Interviewer: The target is the NinB protein from Moraxella: MNQRFRLLNLDIFKACTDEILARFTKSDKPVNVIITDDDETRSHAQNRLYWLWLTQIGDAWGQDKDSLHIDFKRRFLSRIYLRDGTDTRLNDCLPSLQIVKQTAGTAVYEAIAQQIASGISTTKASTKQMTEYLNDIYAFCYGRGLLLQIPSDLEWVCTKS

The starting design is a 63-residue minibinder: VPRRANFTAEERAFLRGFRRYLRRAAAGLPPAPADEDDDGDDNFDYDNLSLAEKAGLDFTYGQ

Here is the predicted structure of the unmutated complex.
């Protein structure tokens, strides 16, 4: 279970250090402490919203959410990563894959392209990139008659306020 | 195969950003900030795209 302390004052700071000590003395494994600013909180919320949206889309269109995950990464995330150089393995392998398309045909190309897409990781995305990715998914669904629902506890992720 | 001279606004925006990335990478420069203005050329012709540009376009947009 991940606990989060927003260090606004010394009382919360004390509670945070007490929890670290309690976990350190109780755990049979090394304890990891992540110290981040508010962007780390937004990144976690964006990931939760993403998977909630994949579930809504899968329910609406009768598609497996893991298949949607691969298809959306290929359609929307890969162009963000290619543009920004976020995943240089993608930039490095696609020219060779294009040669496969030209020499071995579309069926072989698509099989390899889907394997490459399945390996694209959303965890490399910045919050700005993840915002762009989520907006692309929202617009894609809206244009196809699906209005994605935002849970009340996640509305702050979409409003920037 | 007819030359494709008409791209959607989204395809052109992708090609502008990706071409900028490729040019900077070839020069050994870090990627540009994503929100920096780019007054690059919008007249794209598929047959005149580099192999890297074709590869990126076809992978994400299917052509």
């Amino acid at each position: 279970m991940n606990q989060r302390f927003r260090l606004l004052n010394l009382d919360i700071f004390k509670a945070c250090t007490d929890e670290i000590l309690a976990r350190f003395t109780k755990s049979d494994k090394p304890v990891n402490v992540i110290i981040t600013d508010d962007d780390e909180t937004r990144s976690h919320a964006q990931n939760r919203l993403y998977w909630l949206w994949l579930t809504q889309i899968g329910d609406a269109w009768g598609q497996d959410k893991d298949s949607l995950h691969i298809d959306f990464k290929r359609r929307f995330l890969s162009r963000i990563y290619l543009r920004d150089g976020t995943d240089t393995r993608l930039n490095d392998c696609l020219p060779s894959l294009q040669i496969v398309k030209q020499t071995a045909g579309t069926a072989v190309y698509e099989a390899i392209a889907q394997q490459i897409a399945s390996g694209i990781s959303t965890t490399k995305a910045s919050t700005k990139q993840m915002t762009e990715y989520l907006n692309d998914i929202y617009a894609f669904c809206y244009g196809r008659g699906l209005l994605l629902q935002i849970p009340s506890d996640l509305e702050w992720v979409c409003t920037k306020s | 195969v007819p030359r494709r001279a008409n791209f959607t606004a989204e395809e052109r925006a992708f090609l502008r950003g990706f071409r900028r990335y490729l040019r900077r990478a070839a020069a050994g420069l870090p990627p540009a900030p994503a929100d920096e203005d780019d007054d690059g050329d919008d007249n794209f012709d598929y047959d005149n795209l580099s192999l890297a540009e074709k590869a990126g376009l076809d992978f994400t947009y299917g052509q």

Where do they meet?

Designer: On a mostly helical target surface. In the binder's first helix, F14 and F18 lie against target L82, and Y21 near target G85. From its second helix, L51, A55 and D58 gather around target Q98, F59 sits among target L90, L94, L97 and their neighbours, and T60 and Y61 touch target R79. Residues numbered up to 63 here are the binder's, and higher ones the target's. All structures and binding effects are computed, and would take experiments to confirm.

Interviewer: Call the best design so far the incumbent. F18 touches L82, while D58 hydrogen-bonds to Q98 and forms a salt bridge with K101. Does F18R/D58S bind more tightly than the incumbent?

Designer: No, less tightly, by prediction. R18 keeps L82 and hydrogen-bonds to N91. S58 hydrogen-bonds to Q98 and K101, and backbone bonds link it to Y109 and binder Q63 to K101. These may not repay the loss of an aromatic ring and a salt bridge.

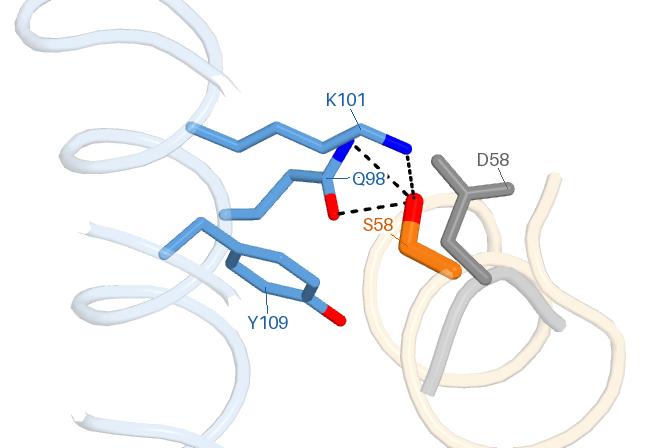
D58S beside target Q98, K101 and Y109, with the old side chain gray, the new one orange and target residues blue. Throughout, dashed lines are the polar contacts of just the one model drawn; the description keeps to bonds found in a majority of the models.

Interviewer: F59 nestles against R74, S78, L90, L94, L97, A113, I116, A117 and I120, with backbone hydrogen bonds to R74 and Y109. Should F59S be avoided?

Designer: Yes, predicted binding drops sharply, and the mutant cannot be placed reliably. Serine is probably too small and polar for that largely hydrophobic pocket.

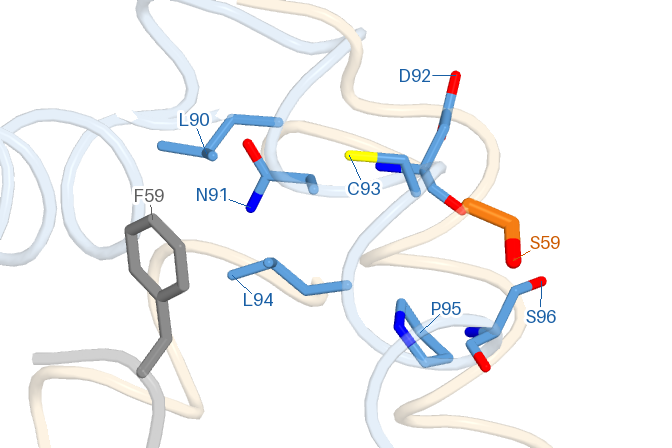
F59S laid onto the earlier pose, near target L90, L94 and P95.

Interviewer: Y61 hydrogen-bonds to R79, close to F59's pocket. Were the binder to carry F59M/Y61E, how would it fare?

Designer: Likely far worse than the incumbent. No dependable complex is predicted, and this pair alone cannot show which mutation is responsible.

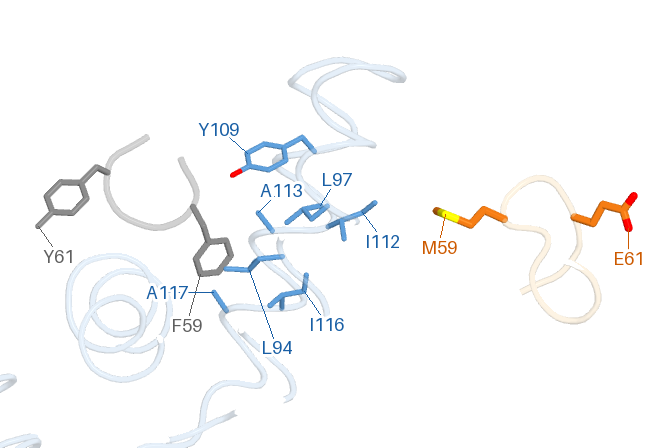
F59M/Y61E laid onto the earlier pose, near target L94, L97 and Y109.

Interviewer: Verdict on F59M alone, in the same pocket?

Designer: Strongly detrimental in the prediction, again with an uncertain placement. So F59M does harm without Y61E. Methionine is hydrophobic, which suggests the pocket also needs the ring's flat, rigid shape.

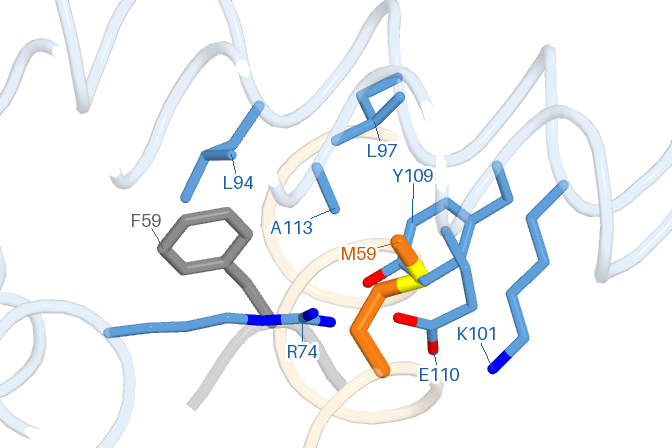
F59M laid onto the earlier pose, near target R74, L97 and Y109.

Interviewer: A25, in the first helix, has no lasting contact, and T60 touches R79. How does A25R/T60I stack up against the incumbent?

Designer: Ahead on predicted binding, so both mutations carry forward. R25 forms a salt bridge with D92, and I60 rests against R75 and R79. Binder E10 also pairs with R75, while Y61 leaves R79 for R75. Arginine plausibly supplies reach and charge, and isoleucine a nonpolar surface for the target arginines' carbon chains, but neither is isolated.

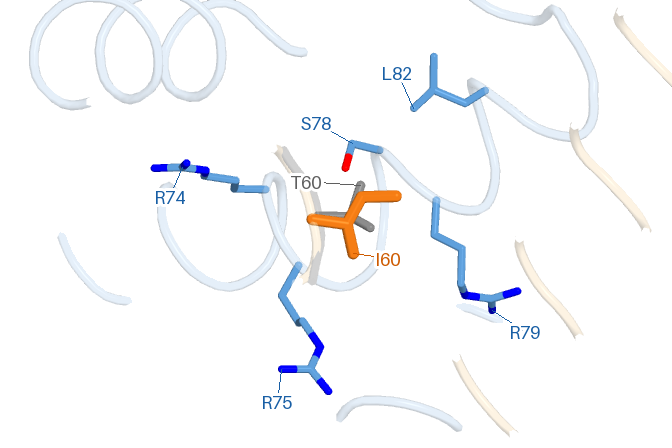
T60I beside target R75, S78 and R79.

Interviewer: L51 touches P95, Q98 and I99, and A55 touches L94 and Q98. Does L51F/A55I bind more tightly than the incumbent?

Designer: No, it is predicted to bind much less tightly. I55 adds P95, but F51 loses I99. Packing also lapses between Y21 and N91, D58 and Q98, and F59 and A117. The combined bulk may push the binder out of its seat.

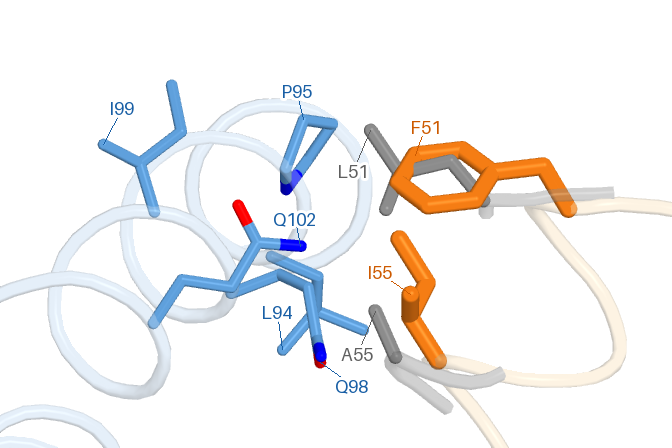
L51F/A55I beside target L94, P95, Q98 and I99.

Interviewer: D35, in the loop, only grazes K128. Should D35L be avoided?

Designer: Not necessarily; it's computed to be neutral, and the incumbent stays. L35 finds no stable partner, which may explain the result, although binder A34 now touches R83.

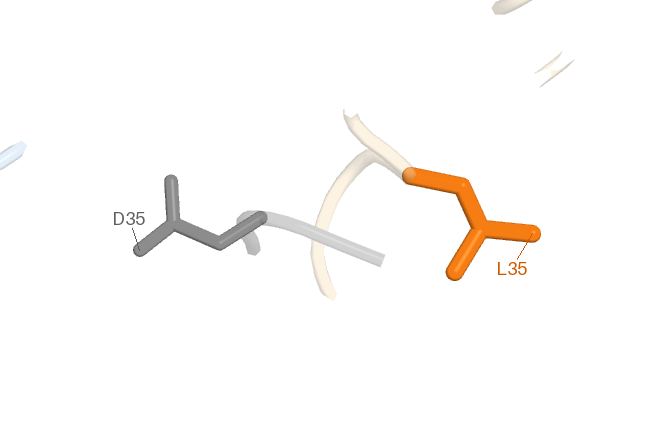
D35L with the old binder laid onto the new pose and no target residue close enough to draw.

Interviewer: Y21 lies against R83, D84, G85 and N91. How would the binder fare with Y21N?

Designer: Likely better, the prediction says, and this becomes the incumbent. N21 hydrogen-bonds to the backbone of R83. New packing joins E10 to R79, F14 to R83 and R25 to T88, so the smaller side chain may let the first helix settle closer.

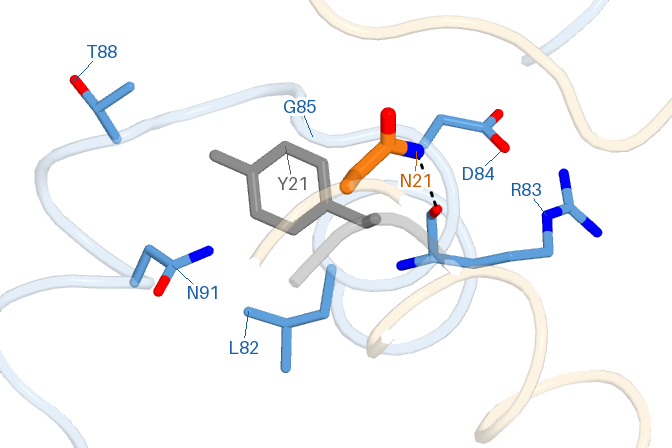
Y21N beside target R83, D84, G85 and N91.

Interviewer: F59 fills its pocket, and I60 now touches R75, S78 and R79. Verdict on F59D/I60Y?

Designer: Strongly detrimental as modelled, with no trustworthy arrangement to inspect. Burying a charge among hydrophobic residues is a likely cost, though Y60's share is unknown.

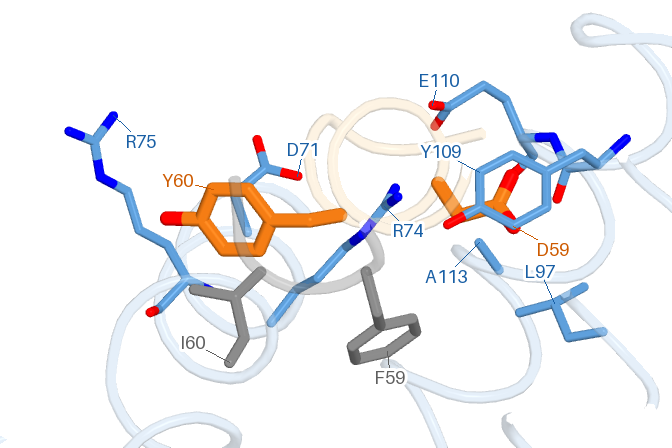
F59D/I60Y laid onto the earlier pose, near target R74, R75 and Y109.

Interviewer: R25 touches T88 and pairs with D92, while loop residue P31 rests on G85. How does R25K/P31N compare with the incumbent?

Designer: Behind it on predicted binding. K25 keeps the salt bridge but loses T88, and N31 keeps G85 while adding a hydrogen bond to its backbone. Either arginine's broader tip or proline's stiffness could be what is missed.

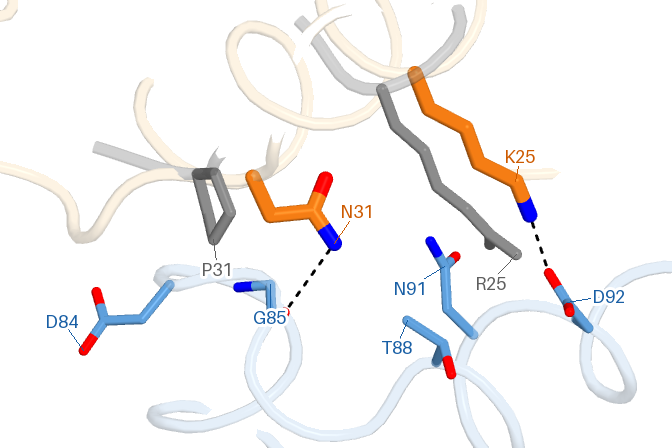
R25K/P31N beside target G85, T88 and D92.

Interviewer: K54, in the second helix, just brushes Q98, and D58 engages Q98 and K101. Does K54R/D58S bind more tightly?

Designer: No, about as tightly in the model, so it isn't kept. R54 still only brushes Q98, and binder N21 picks up D84. S58's hydrogen bonds to Q98, K101 and Y109 may offset the lost salt bridge. That casts suspicion on F18R in the earlier pair, although the backgrounds differ.

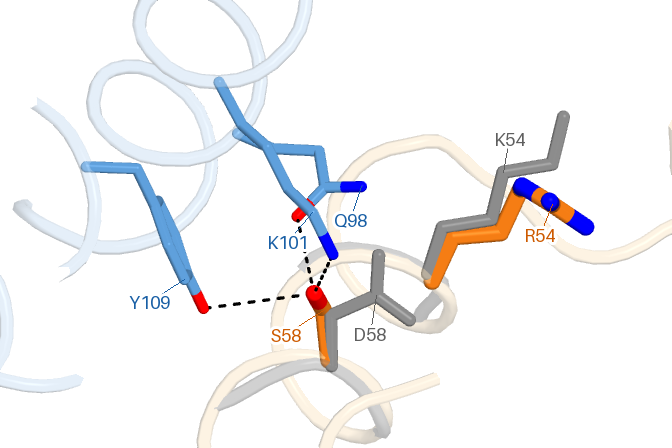
K54R/D58S beside target Q98, K101 and Y109.

Interviewer: L51 covers P95, Q98 and I99. Should L51E be avoided?

Designer: Not necessarily; predicted binding is about unchanged, and the incumbent stands. E51 holds none of those contacts, so they apparently contribute little.

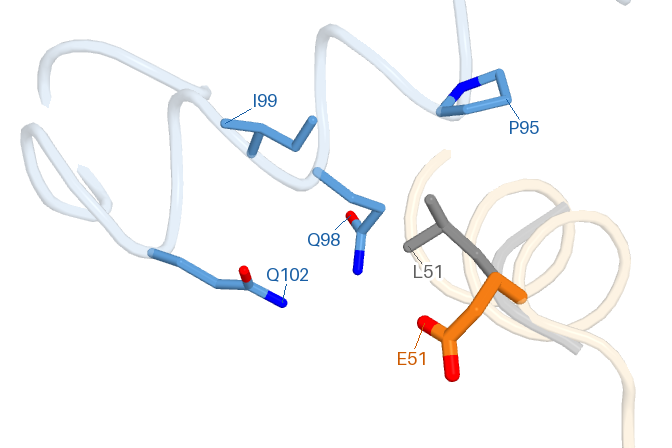
L51E beside target P95, Q98 and I99.

Interviewer: F59Y adds a hydroxyl to the ring in the pocket by L94 and L97. How would that mutant fare?

Designer: It is expected to fare far worse. Y59 keeps the backbone hydrogen bonds but loses L97, I116, A117 and I120, and binder P31 comes off G85. The pocket probably cannot accommodate the extra polar group.

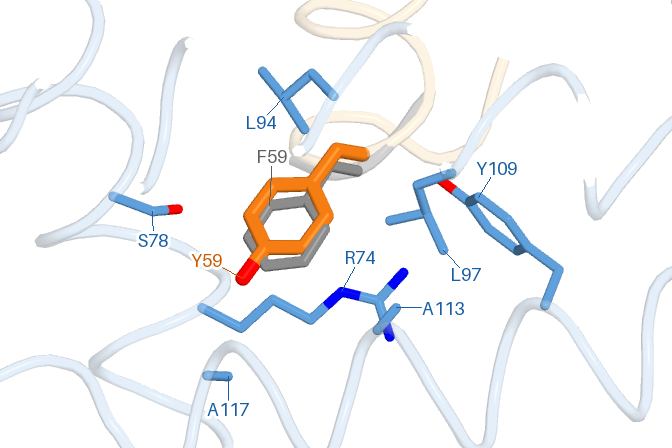
F59Y beside target L94, L97, A113 and A117.

Interviewer: N21 bonds to R83's backbone, and Y61 now only skims R79. Verdict on N21Y/Y61E?

Designer: Strongly detrimental, by computation. Y21 touches G85 and N91 without that bond, and E61 has no regular partner. The packing that E10, F14 and R25 gained with Y21N disappears. That fits tyrosine holding the helix away, though Y61E may add to the loss.

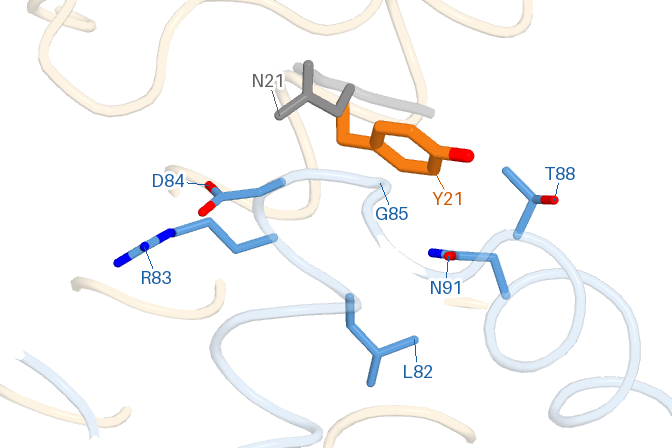
N21Y beside target R83, G85 and N91.

Interviewer: A13, in the first helix, hardly reaches R83. How does A13I stack up?

Designer: Roughly level in predicted binding, and it isn't adopted. I13 makes no persistent contact, so the added bulk seems to go unused.

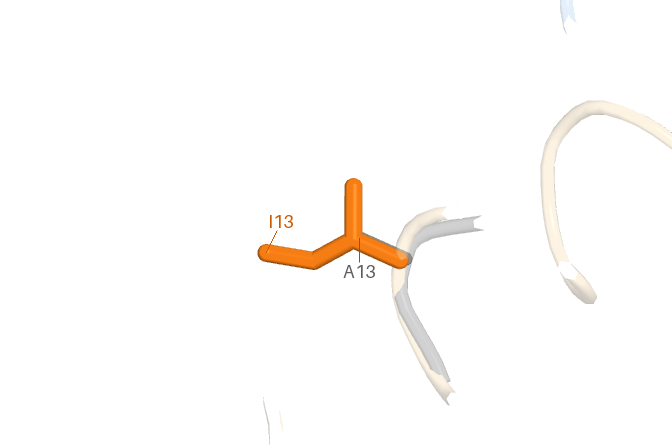
A13I, with no target residue close enough to draw.

Interviewer: Back to L51, against P95, Q98 and I99. Does L51M bind more tightly than the incumbent?

Designer: No, about as tightly as modelled, so leucine stays. M51 merely grazes Q98, again suggesting this patch is dispensable.

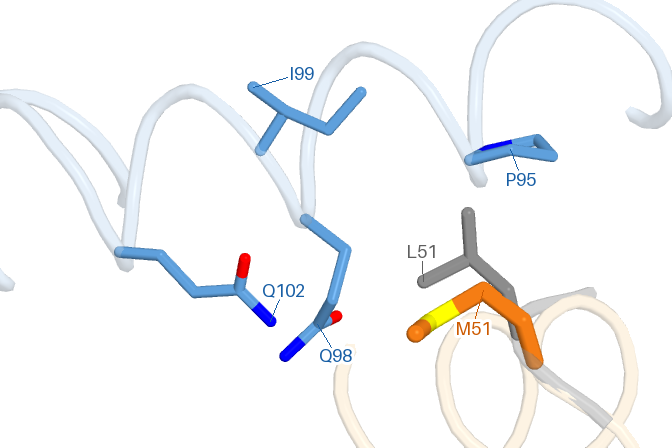
L51M beside target P95, Q98 and I99.

Interviewer: F18 leans on L82, and loop residue D39 has no consistent contact. Should F18Y/D39A be avoided?

Designer: Not necessarily; the prediction is neutral, and the incumbent remains. Y18 still meets L82 and A39 stays unengaged. Keeping the ring probably preserves the packing.

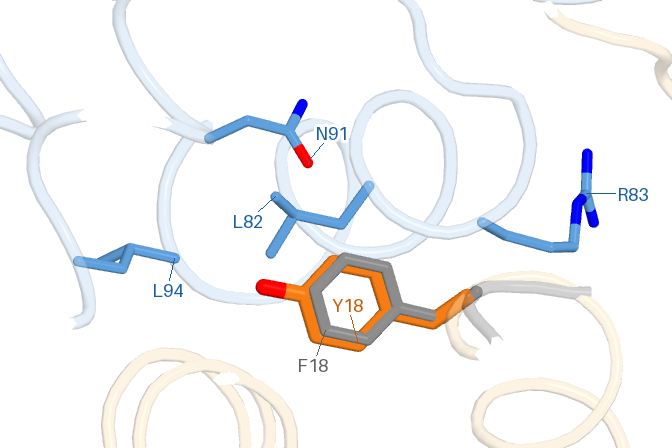
F18Y beside target L82, R83, N91 and L94.

Interviewer: K54 sits at the edge of Q98, and F59 in its pocket. Were the binder to carry K54L/F59Y, how would it fare?

Designer: Likely far worse, with no convincing complex predicted. F59Y alone is very damaging, so it could account for this without any help from K54L.

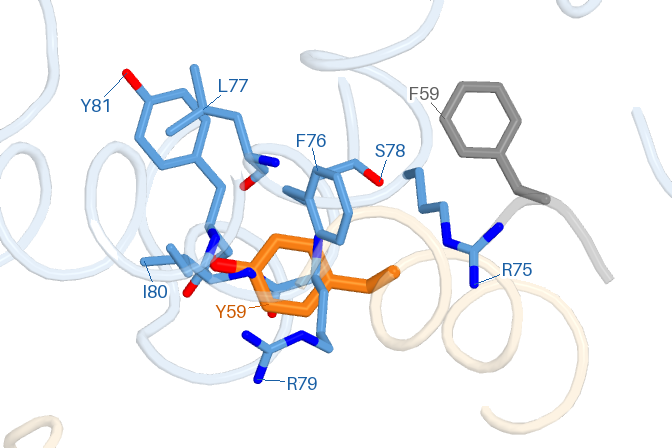
F59Y in the double mutant laid onto the earlier pose, near target R75, S78 and R79.

Interviewer: Which design comes out best?

Designer: The one carrying Y21N/A25R/T60I, predicted to bind better than the start, with a confidently modelled interface: VPRRANFTAEERAFLRGFRRNLRRRAAGLPPAPADEDDDGDDNFDYDNLSLAEKAGLDFIYGQ

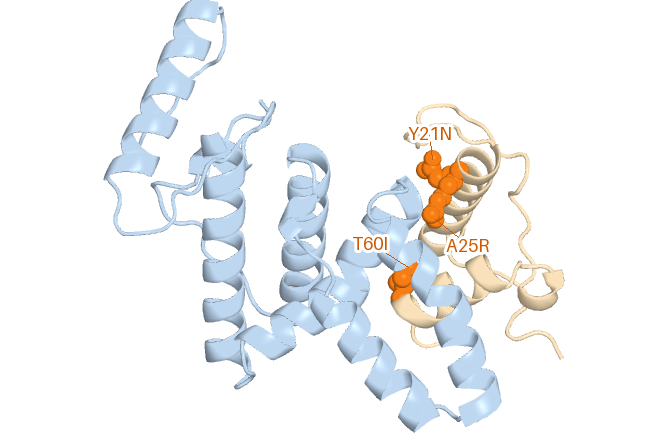
The whole final complex, with the target pale blue, the binder pale orange and the side chains changed by Y21N/A25R/T60I as orange spheres.

Interviewer: What does this target want from a binder?

Designer: Above all, the predictions favor phenylalanine at 59, in the pocket lined by target L94, L97, I116 and I120. Along the first helix, they favor asparagine over tyrosine at 21, bonding to target R83's backbone, with aromatic residues retained against target L82, although F14 is never varied. They also favor arginine at 25, reaching target D92, together with isoleucine at 60 against target R75 and R79.

Position 58 appears to accept a short polar side chain that bonds to target Q98 and K101, and positions 13, 35, 39 and 51 show some latitude. The predictions argue against enlarging 51 and 55 together, against the pairs F18R/D58S and R25K/P31N, and most consistently against replacing F59, even with methionine or tyrosine.